Fitting a minibinder to a cyclophilin-like domain

A protein surface that mixes oily and charged groups poses an awkward problem. A binder gains by shielding aromatic rings and prolines from water, but pays for covering a nearby glutamate or arginine without offering it a polar partner. The site here, on a cyclophilin-like domain-containing protein from the Terrabacteria group, had just this mixture.

The target sequence was: MNNAKVKVTVNGSTVLSAQWEDNATAKALLKKMPFTIKMSNLYGREMCHRFGGGSLPVKASQNKDYAVGDISYWPPLGSLVILYGQNGEVFEQVSIGHIEDDIRFFSGMPEATILFETVKES

The starting minibinder, 86 residues long, was: MSAAQRALAAVLAAMRSGADEAESEFDVEVEGKRLRVRVTKKGKRVYLSFPGSGHEFNMVAVFKRYAKTREEALELVEAILKYVAQ

This is the structural model for those sequences.
Amino acid sequence: MNNAKVKVTVNGSTVLSAQWEDNATAKALLKKMPFTIKMSNLYGREMCHRFGGGSLPVKASQNKDYAVGDISYWPPLGSLVILYGQNGEVFEQVSIGHIEDDIRFFSGMPEATILFETVKES
Amino acid sequence: MSAAQRALAAVLAAMRSGADEAESEFDVEVEGKRLRVRVTKKGKRVYLSFPGSGHEFNMVAVFKRYAKTREEALELVEAILKYVAQ
């Protein structure tokens, strides 16, 4: 778990570091890396990409709080979400990872192209 | 009325209710499967839940995050029903 590090590159320039979870959904995403997706800013609170319902394996989801920096997956639409704004609501999600860097700069981006790639030690 | 329209209507009715707590339950058919649906109001929160599978969705939070229009809300409810029914 703690050894899974992911590099997140925003618009080819801003490089962020994320810790990755060790559940079925998170592992499936690791196996797809490197991958690039376009994410849309929704309601000024999150960046979202919808893979479509049933797109990734899910063993469990939880109704829980989130923290700014969290990456989560919402199964009904297959939504990968980067949560940069807190609204205090609990909702069903699968924990994917957490970005350690300050990501509130996403609030000014209607859309971003984001590259996810594993970090390997030489 | 489609399963999604019934479920959305129940959720919206619960949101508009003046009661602090309320619960309703009904069956819908989704892709040939019968699905028990429960709508529960607890204070200002409204939950769409499915006793057969144990799934529960905070619909106030879901709509705040994902739906600006009734059409978007209907699409989200439809996605939830299909996900739970699979």
């Amino acid at each position: 778990m703690n050894n899974a590090k992911v590099k997140v590159t925003v618009n080819g320039s801003t490089v962020l570091s994320a810790q990755w979870e060790d559940n079925a959904t998170a592992k499936a995403l690791l196996k797809k890396m490197p991958f690039t997706i376009k994410m849309s800013n929704l309601y000024g609170r999150e960046m979202c990409h919808r893979f479509g319902g049933g797109s990734l394996p899910v063993k469990a989801s939880q109704n829980k709080d989130y923290a700014v920096g969290d990456i989560s997956y919402w199964p009904p639409l297959g939504s990968l979400v980067i949560l940069y704004g807190q609204n205090g609501e609990v909702f069903e999600q699968v924990s994917i990872g957490h970005i350690e860097d300050d990501i509130r700069f996403f609030s000014g981006m209607p859309e971003a192209t984001i590259l996810f790639e594993t970090v390997k030690e030489s | 009325m489609s399963a999604a329209q019934r479920a959305l209507a129940a959720v919206l009715a619960a949101m508009r209710s003046g009661a602090d707590e309320a619960e309703s339950e009904f069956d819908v058919e989704v892709e040939g499967k019968r699905l028990r649906v429960r709508v529960t109001k607890k204070g200002k929160r409204v939950y769409l839940s499915f006793p057969g599978s144990g799934h529960e969705f905070n619909m106030v939070a879901v709509f705040k995050r994902y739906a600006k229009t009734r059409e978007e809300a209907l699409e989200l409810v439809e996605a939830i029903l299909k996900y739970v029914a699979q």

Every structure and every verdict on binding below came from computation, with no experimental measurement behind it. A script chose the mutations, and each mutant was built from and compared with the best design so far, the incumbent.

The first mutant carried L76→V in the binder's third helix, where leucine lay against target W74 and L77. It ranked higher and became the incumbent. Valine kept only the W74 contact, while binder Y66 reached target L77, binder R65 settled against target E46, and binder K64 lost its salt bridge to target E89. The shorter side chain may have let its neighbors seat differently.

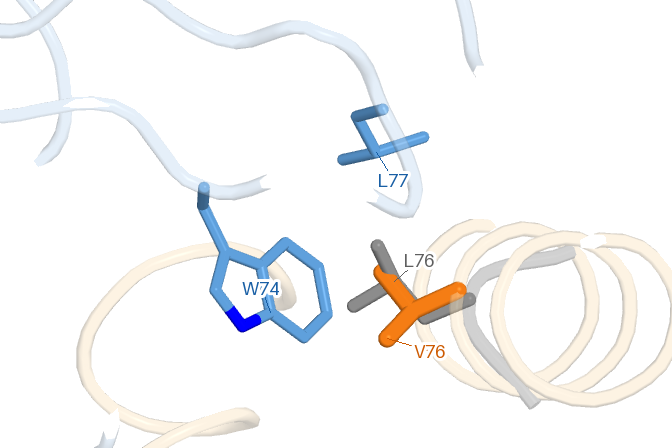
L76→V beside target W74 and L77, with the old side chain gray, the new one orange and target residues blue. The close-ups each come from a single predicted structure, whose polar contacts are dashed; the discussion ignores those that don't recur across predictions.

One turn along that helix, A79→L replaced an alanine resting on target P76 and L77. The mutant ranked lower. It could not be placed reliably on the target, so the explanation is a guess: leucine probably needed more room than this spot offered.

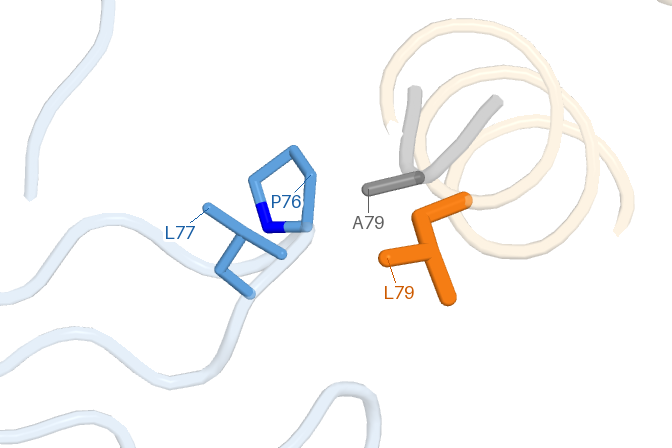
A79→L with target P76 and L77.

The next mutant combined I80→V and Y83→L, also in the third helix. The isoleucine had touched target W74 and P76, and the tyrosine target P75 and P76. This pair was predicted to be strongly deleterious, and no dependable complex emerged. Shrinking both side chains may have uncovered the prolines, though neither mutation could be blamed individually.

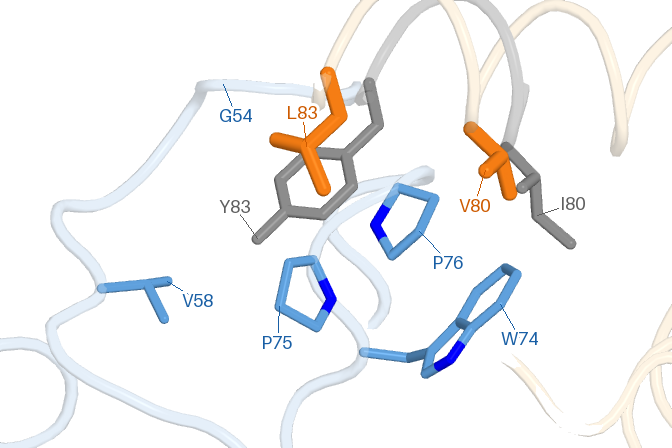
I80→V and Y83→L around target W74, P75 and P76.

E23→R and R65→A came together. Binder E23, on the first strand, had no lasting target contact. Binder R65, in the second helix, formed a salt bridge with target E46, hydrogen-bonded to target S72 and Q93, and leaned on target R45, V81 and F91. The pair was predicted to be roughly neutral and was not kept. Alanine only grazed target L42, Y43 and R50, but binder K64 met target Y43, and binder Y66 and Y83 gained hydrogen bonds to target S79 and S61, respectively. Those gains may have offset the losses, or the arginine was worth less than its contacts suggested.

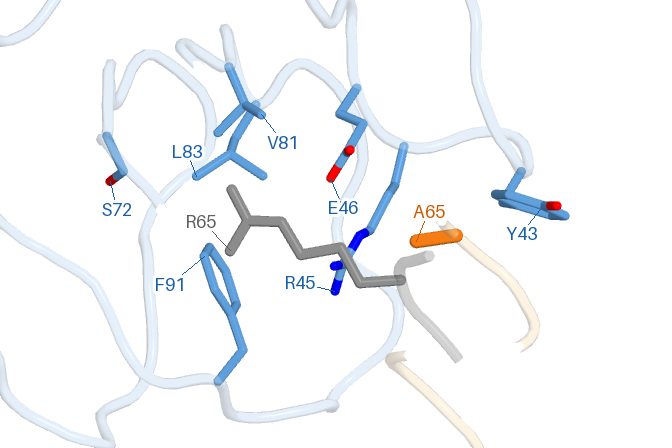
R65→A among target Y43, R45, E46, S72 and F91.

Back in the third helix, A79→K and I80→L altered the alanine on target P76 and L77 and the isoleucine on target W74 and P76. The result ranked far worse, with no trustworthy bound arrangement. A long, charged lysine seemed a poor match for this nonpolar patch, but this mutant alone could not separate the two effects.

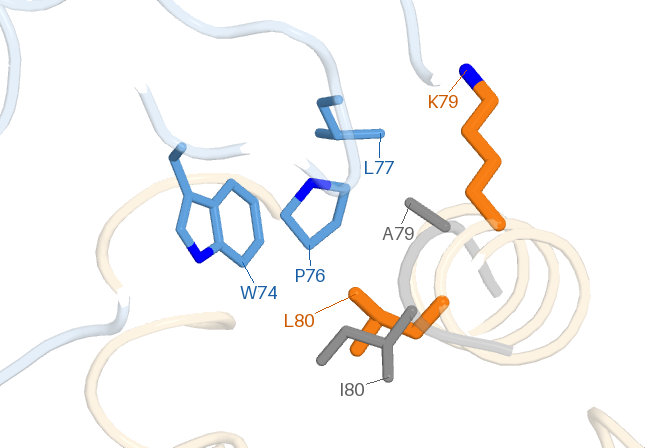
A79→K and I80→L next to target W74, P76 and L77.

I80→L was then made by itself, changing only the side chain over target W74 and P76. It ranked worse, and its position on the target was uncertain. Leucine matches isoleucine in size but branches farther from the backbone, so shape probably mattered. The milder setback also implied that lysine had added to the previous one.

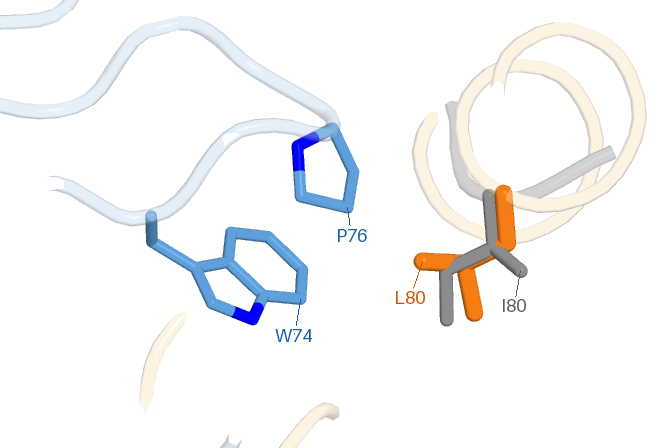
I80→L with target W74 and P76.

Another mutant paired R65→E, at the arginine bridging to target E46, with A79→L, at the alanine on target P76 and L77. Together they were expected to reduce affinity sharply, and no convincing pose was found. Since A79→L alone had cost less, the charge reversal likely added harm, perhaps through repulsion from target E46.

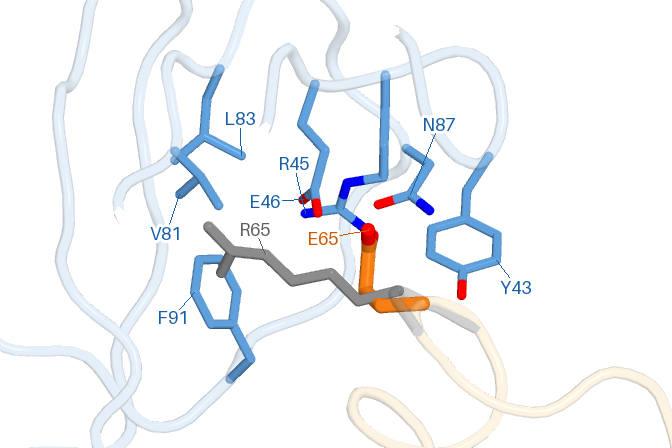
R65→E near target Y43, R45, E46 and F91.

N58→R changed a fourth-strand asparagine that hydrogen-bonded to the backbone of target V90, while V62→L changed a second-helix valine touching target W74. The mutant ranked lower. Yet both old contacts survived, arginine added packing against target V90 and F91, leucine also reached F91, and binder K64 regained its salt bridge to target E89. The contacts did not explain the decline.

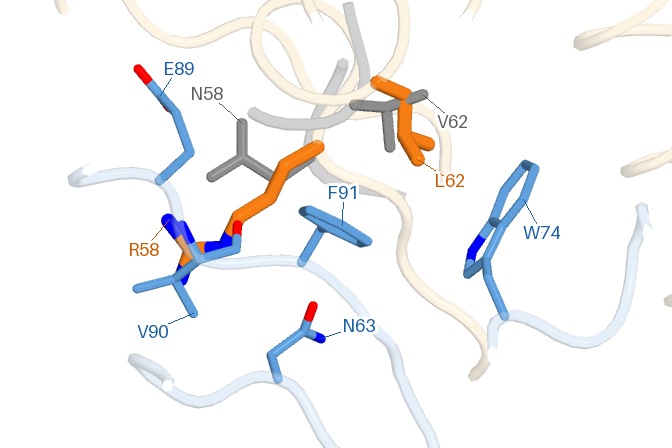
N58→R and V62→L with target W74, E89, V90 and F91.

A61→L enlarged a second-helix alanine that sat against target E89 and F91. It was predicted to be beneficial and joined V76 in the incumbent. Leucine touched target E89, binder V76 reached target L77, and binder Y83 hydrogen-bonded to target S61. Losses included the salt bridge from binder R45 to target E89 and the hydrogen bond from binder N58 to target V90. Such scattered changes suggested that the whole binder had shifted into a better fit.

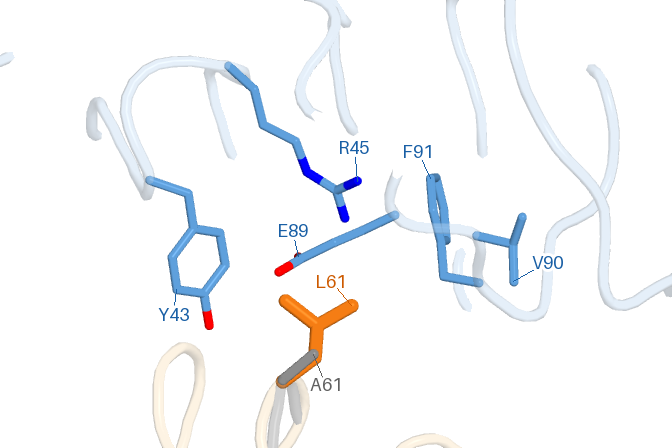
A61→L near target Y43, E89 and F91, with the old binder laid onto the new pose.

On the fourth strand, E56→H and F57→I changed a glutamate that only brushed target N63 and E92 and a phenylalanine lying against target W74, P76 and E92. The combination ranked far lower and gave no reliable model of the complex. Losing the flat aromatic ring was a plausible cause, although the histidine could also have contributed.

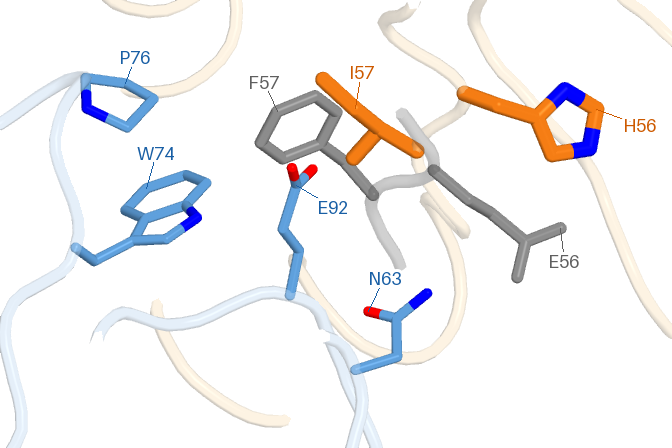
E56→H and F57→I beside target N63, W74, P76 and E92.

F57→Y was tried with R65→L. The phenylalanine still lay on target W74, P76 and E92. In this incumbent, the arginine contacted target Y43 and bridged to target E46, but also sat close to the positive charge of target R45. The mutant ranked far higher, and both mutations were carried forward. Tyrosine preserved the ring contacts and added a hydrogen bond to target E92, while leucine nestled against target L42, Y43 and E46. The new hydrogen bond, the nonpolar packing and relief of charge repulsion could each have helped, but neither mutation was tested alone.

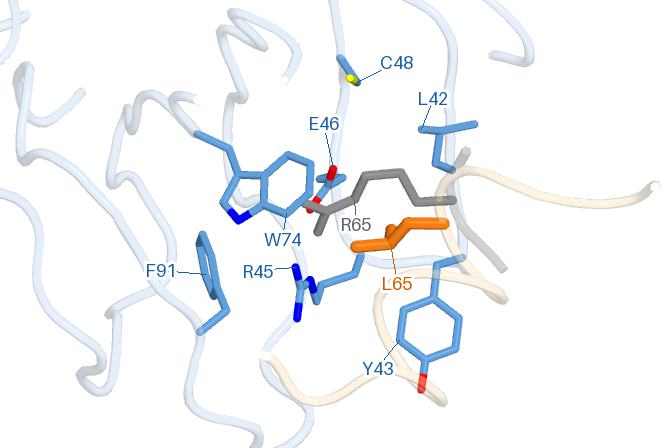
R65→L among target L42, Y43, R45 and E46.

Y66→W replaced a second-helix tyrosine that lay against target R50, W74 and L77 and hydrogen-bonded to target S79. The swap was predicted to be harmful. Tryptophan touched all of those residues and target C48 too, but lacked the hydrogen bond. The larger ring apparently did not make up for losing a well-placed hydroxyl.

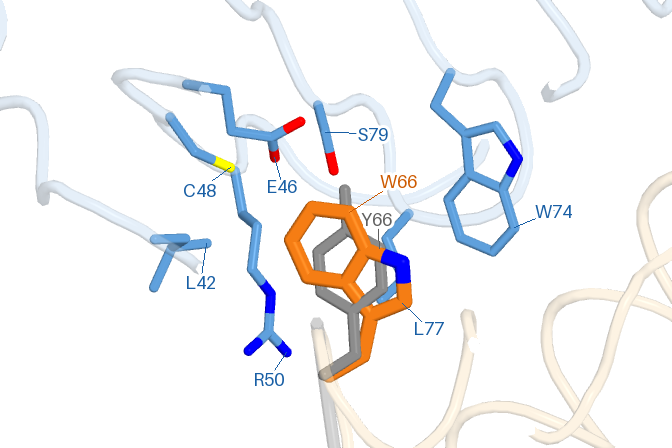
Y66→W with target C48, R50, W74, L77 and S79.

L61→A restored the original alanine at a position where leucine now rested on target Y43. This ranked far worse. Alanine touched target E89 instead, and the contacts from binder V76 to target L77 and from binder Y83 to target S61 disappeared. Both had arrived with A61→L, supporting the idea that leucine here influenced how the third helix sat.

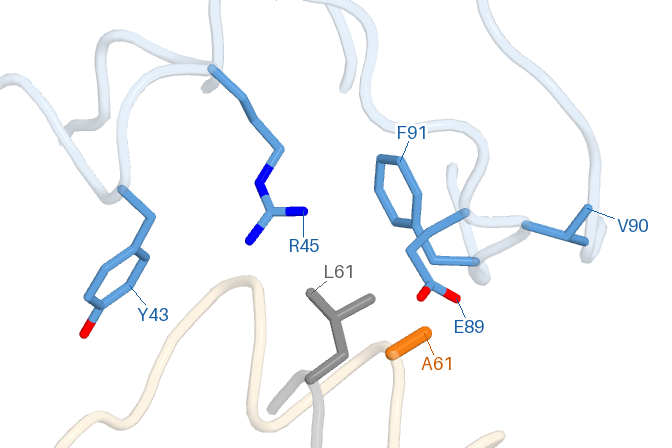
L61→A near target Y43, E89 and F91.

I80→T put a smaller, polar side chain in place of the isoleucine covering target W74 and P76. It was expected to reduce affinity greatly. Threonine scarcely reached either residue, binder A79 came away from target P76 and L77, and binder H55 lost a hydrogen bond to target E92. Threonine branches like isoleucine, so the position seemed to need nonpolar bulk as well as shape.

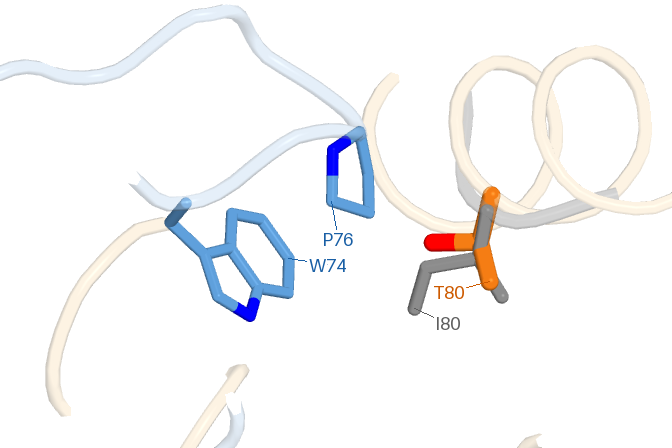
I80→T beside target W74 and P76.

Y66→R returned to the tyrosine that contacted target R50, W74, L77 and S79. The mutant ranked far lower. Arginine still touched target W74 and L77, formed a salt bridge with target E46 and hydrogen-bonded to the backbone of target R50, but it also approached that residue's positive charge. Repulsion, along with the missing ring and hydroxyl, probably outweighed the new polar contacts.

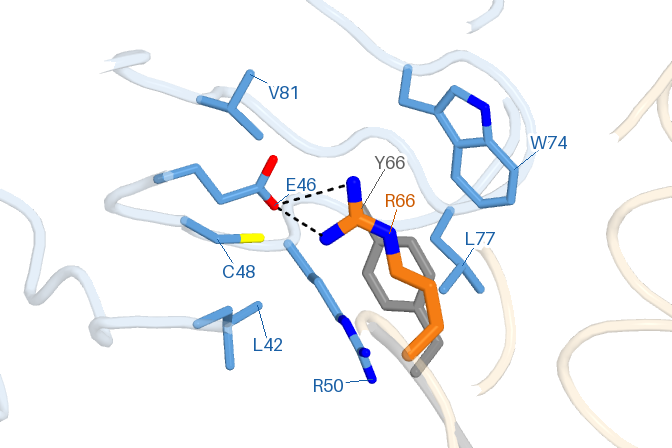
Y66→R among target E46, R50, W74 and L77.

L65→M exchanged the leucine on target L42, Y43 and E46 for an unbranched side chain. It was predicted to be deleterious. Methionine had the same partners, and binder R45 regained its salt bridge to target E89, so the contacts offered no clear cause. Holding the more flexible methionine still may have carried a cost.

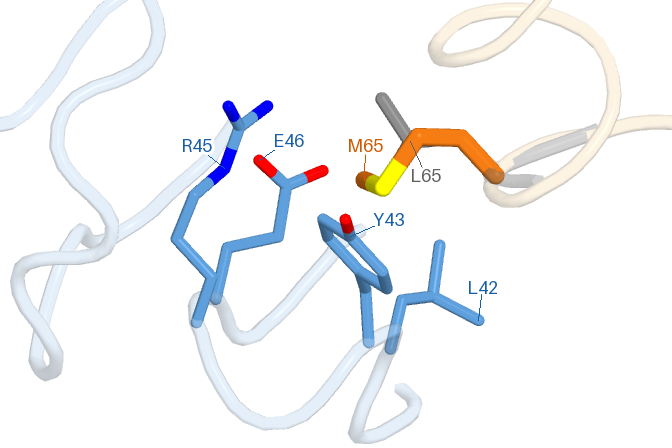
L65→M with target L42, Y43 and E46.

L65→E placed a negative charge where the same leucine met target L42, Y43 and E46. This mutant ranked worse. Glutamate stayed against target L42 and Y43 but left E46, and binder V76 lost touch with target W74, although binder R45 and N58 gained polar contacts to target E89. Partly burying a carboxylate near another one was probably unfavorable.

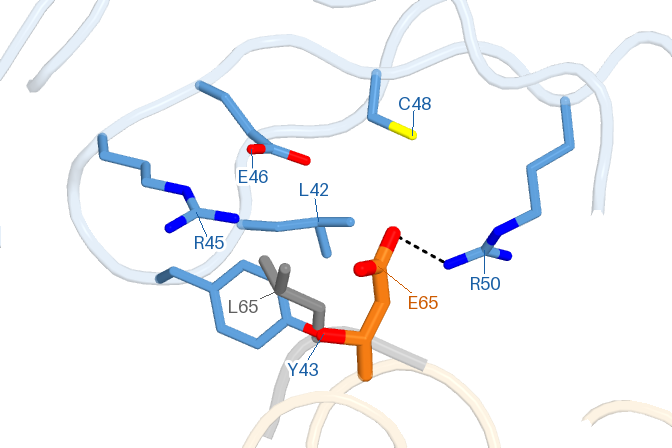
L65→E near target L42, Y43, E46 and R50.

The best design overall carried L76→V, A61→L, F57→Y and R65→L. It ranked far higher than the starting minibinder, and its interface was predicted with confidence.

Its sequence was: MSAAQRALAAVLAAMRSGADEAESEFDVEVEGKRLRVRVTKKGKRVYLSFPGSGHEYNMVLVFKLYAKTREEALEVVEAILKYVAQ

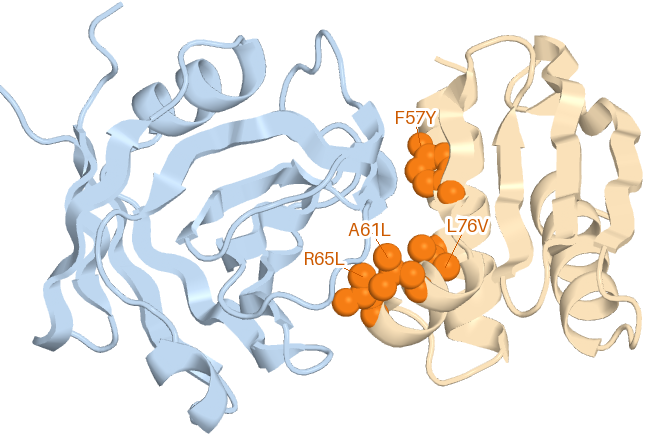
The whole final complex, with the target pale blue, the binder pale orange and side chains that differ from the start as orange spheres.

Taken together, the predictions favored a binder that surrounded target W74, P75, P76 and L77 with closely fitted nonpolar groups. On the binder, that meant valine at 76, a small alanine at 79 and isoleucine at 80, with V62 and Y83 completing the cover, though those two were only changed in pairs. They also favored tyrosines at binder positions 57 and 66, whose rings lay on target W74 while they hydrogen-bonded to target E92 and S79, respectively. The evidence was more direct for 66. Beside target Y43, leucine was preferred at binder positions 61 and 65.

The changes to avoid, by the same predictions, were extra bulk at binder position 79, a reshaped or polar side chain at 80, alanine at 61, methionine or glutamate at 65, and tryptophan or arginine at 66. Salt bridges to target E89 were a poor guide, vanishing in improved mutants and returning in poorer ones. The models favored snug nonpolar packing and well-placed hydroxyls over additional charge pairs.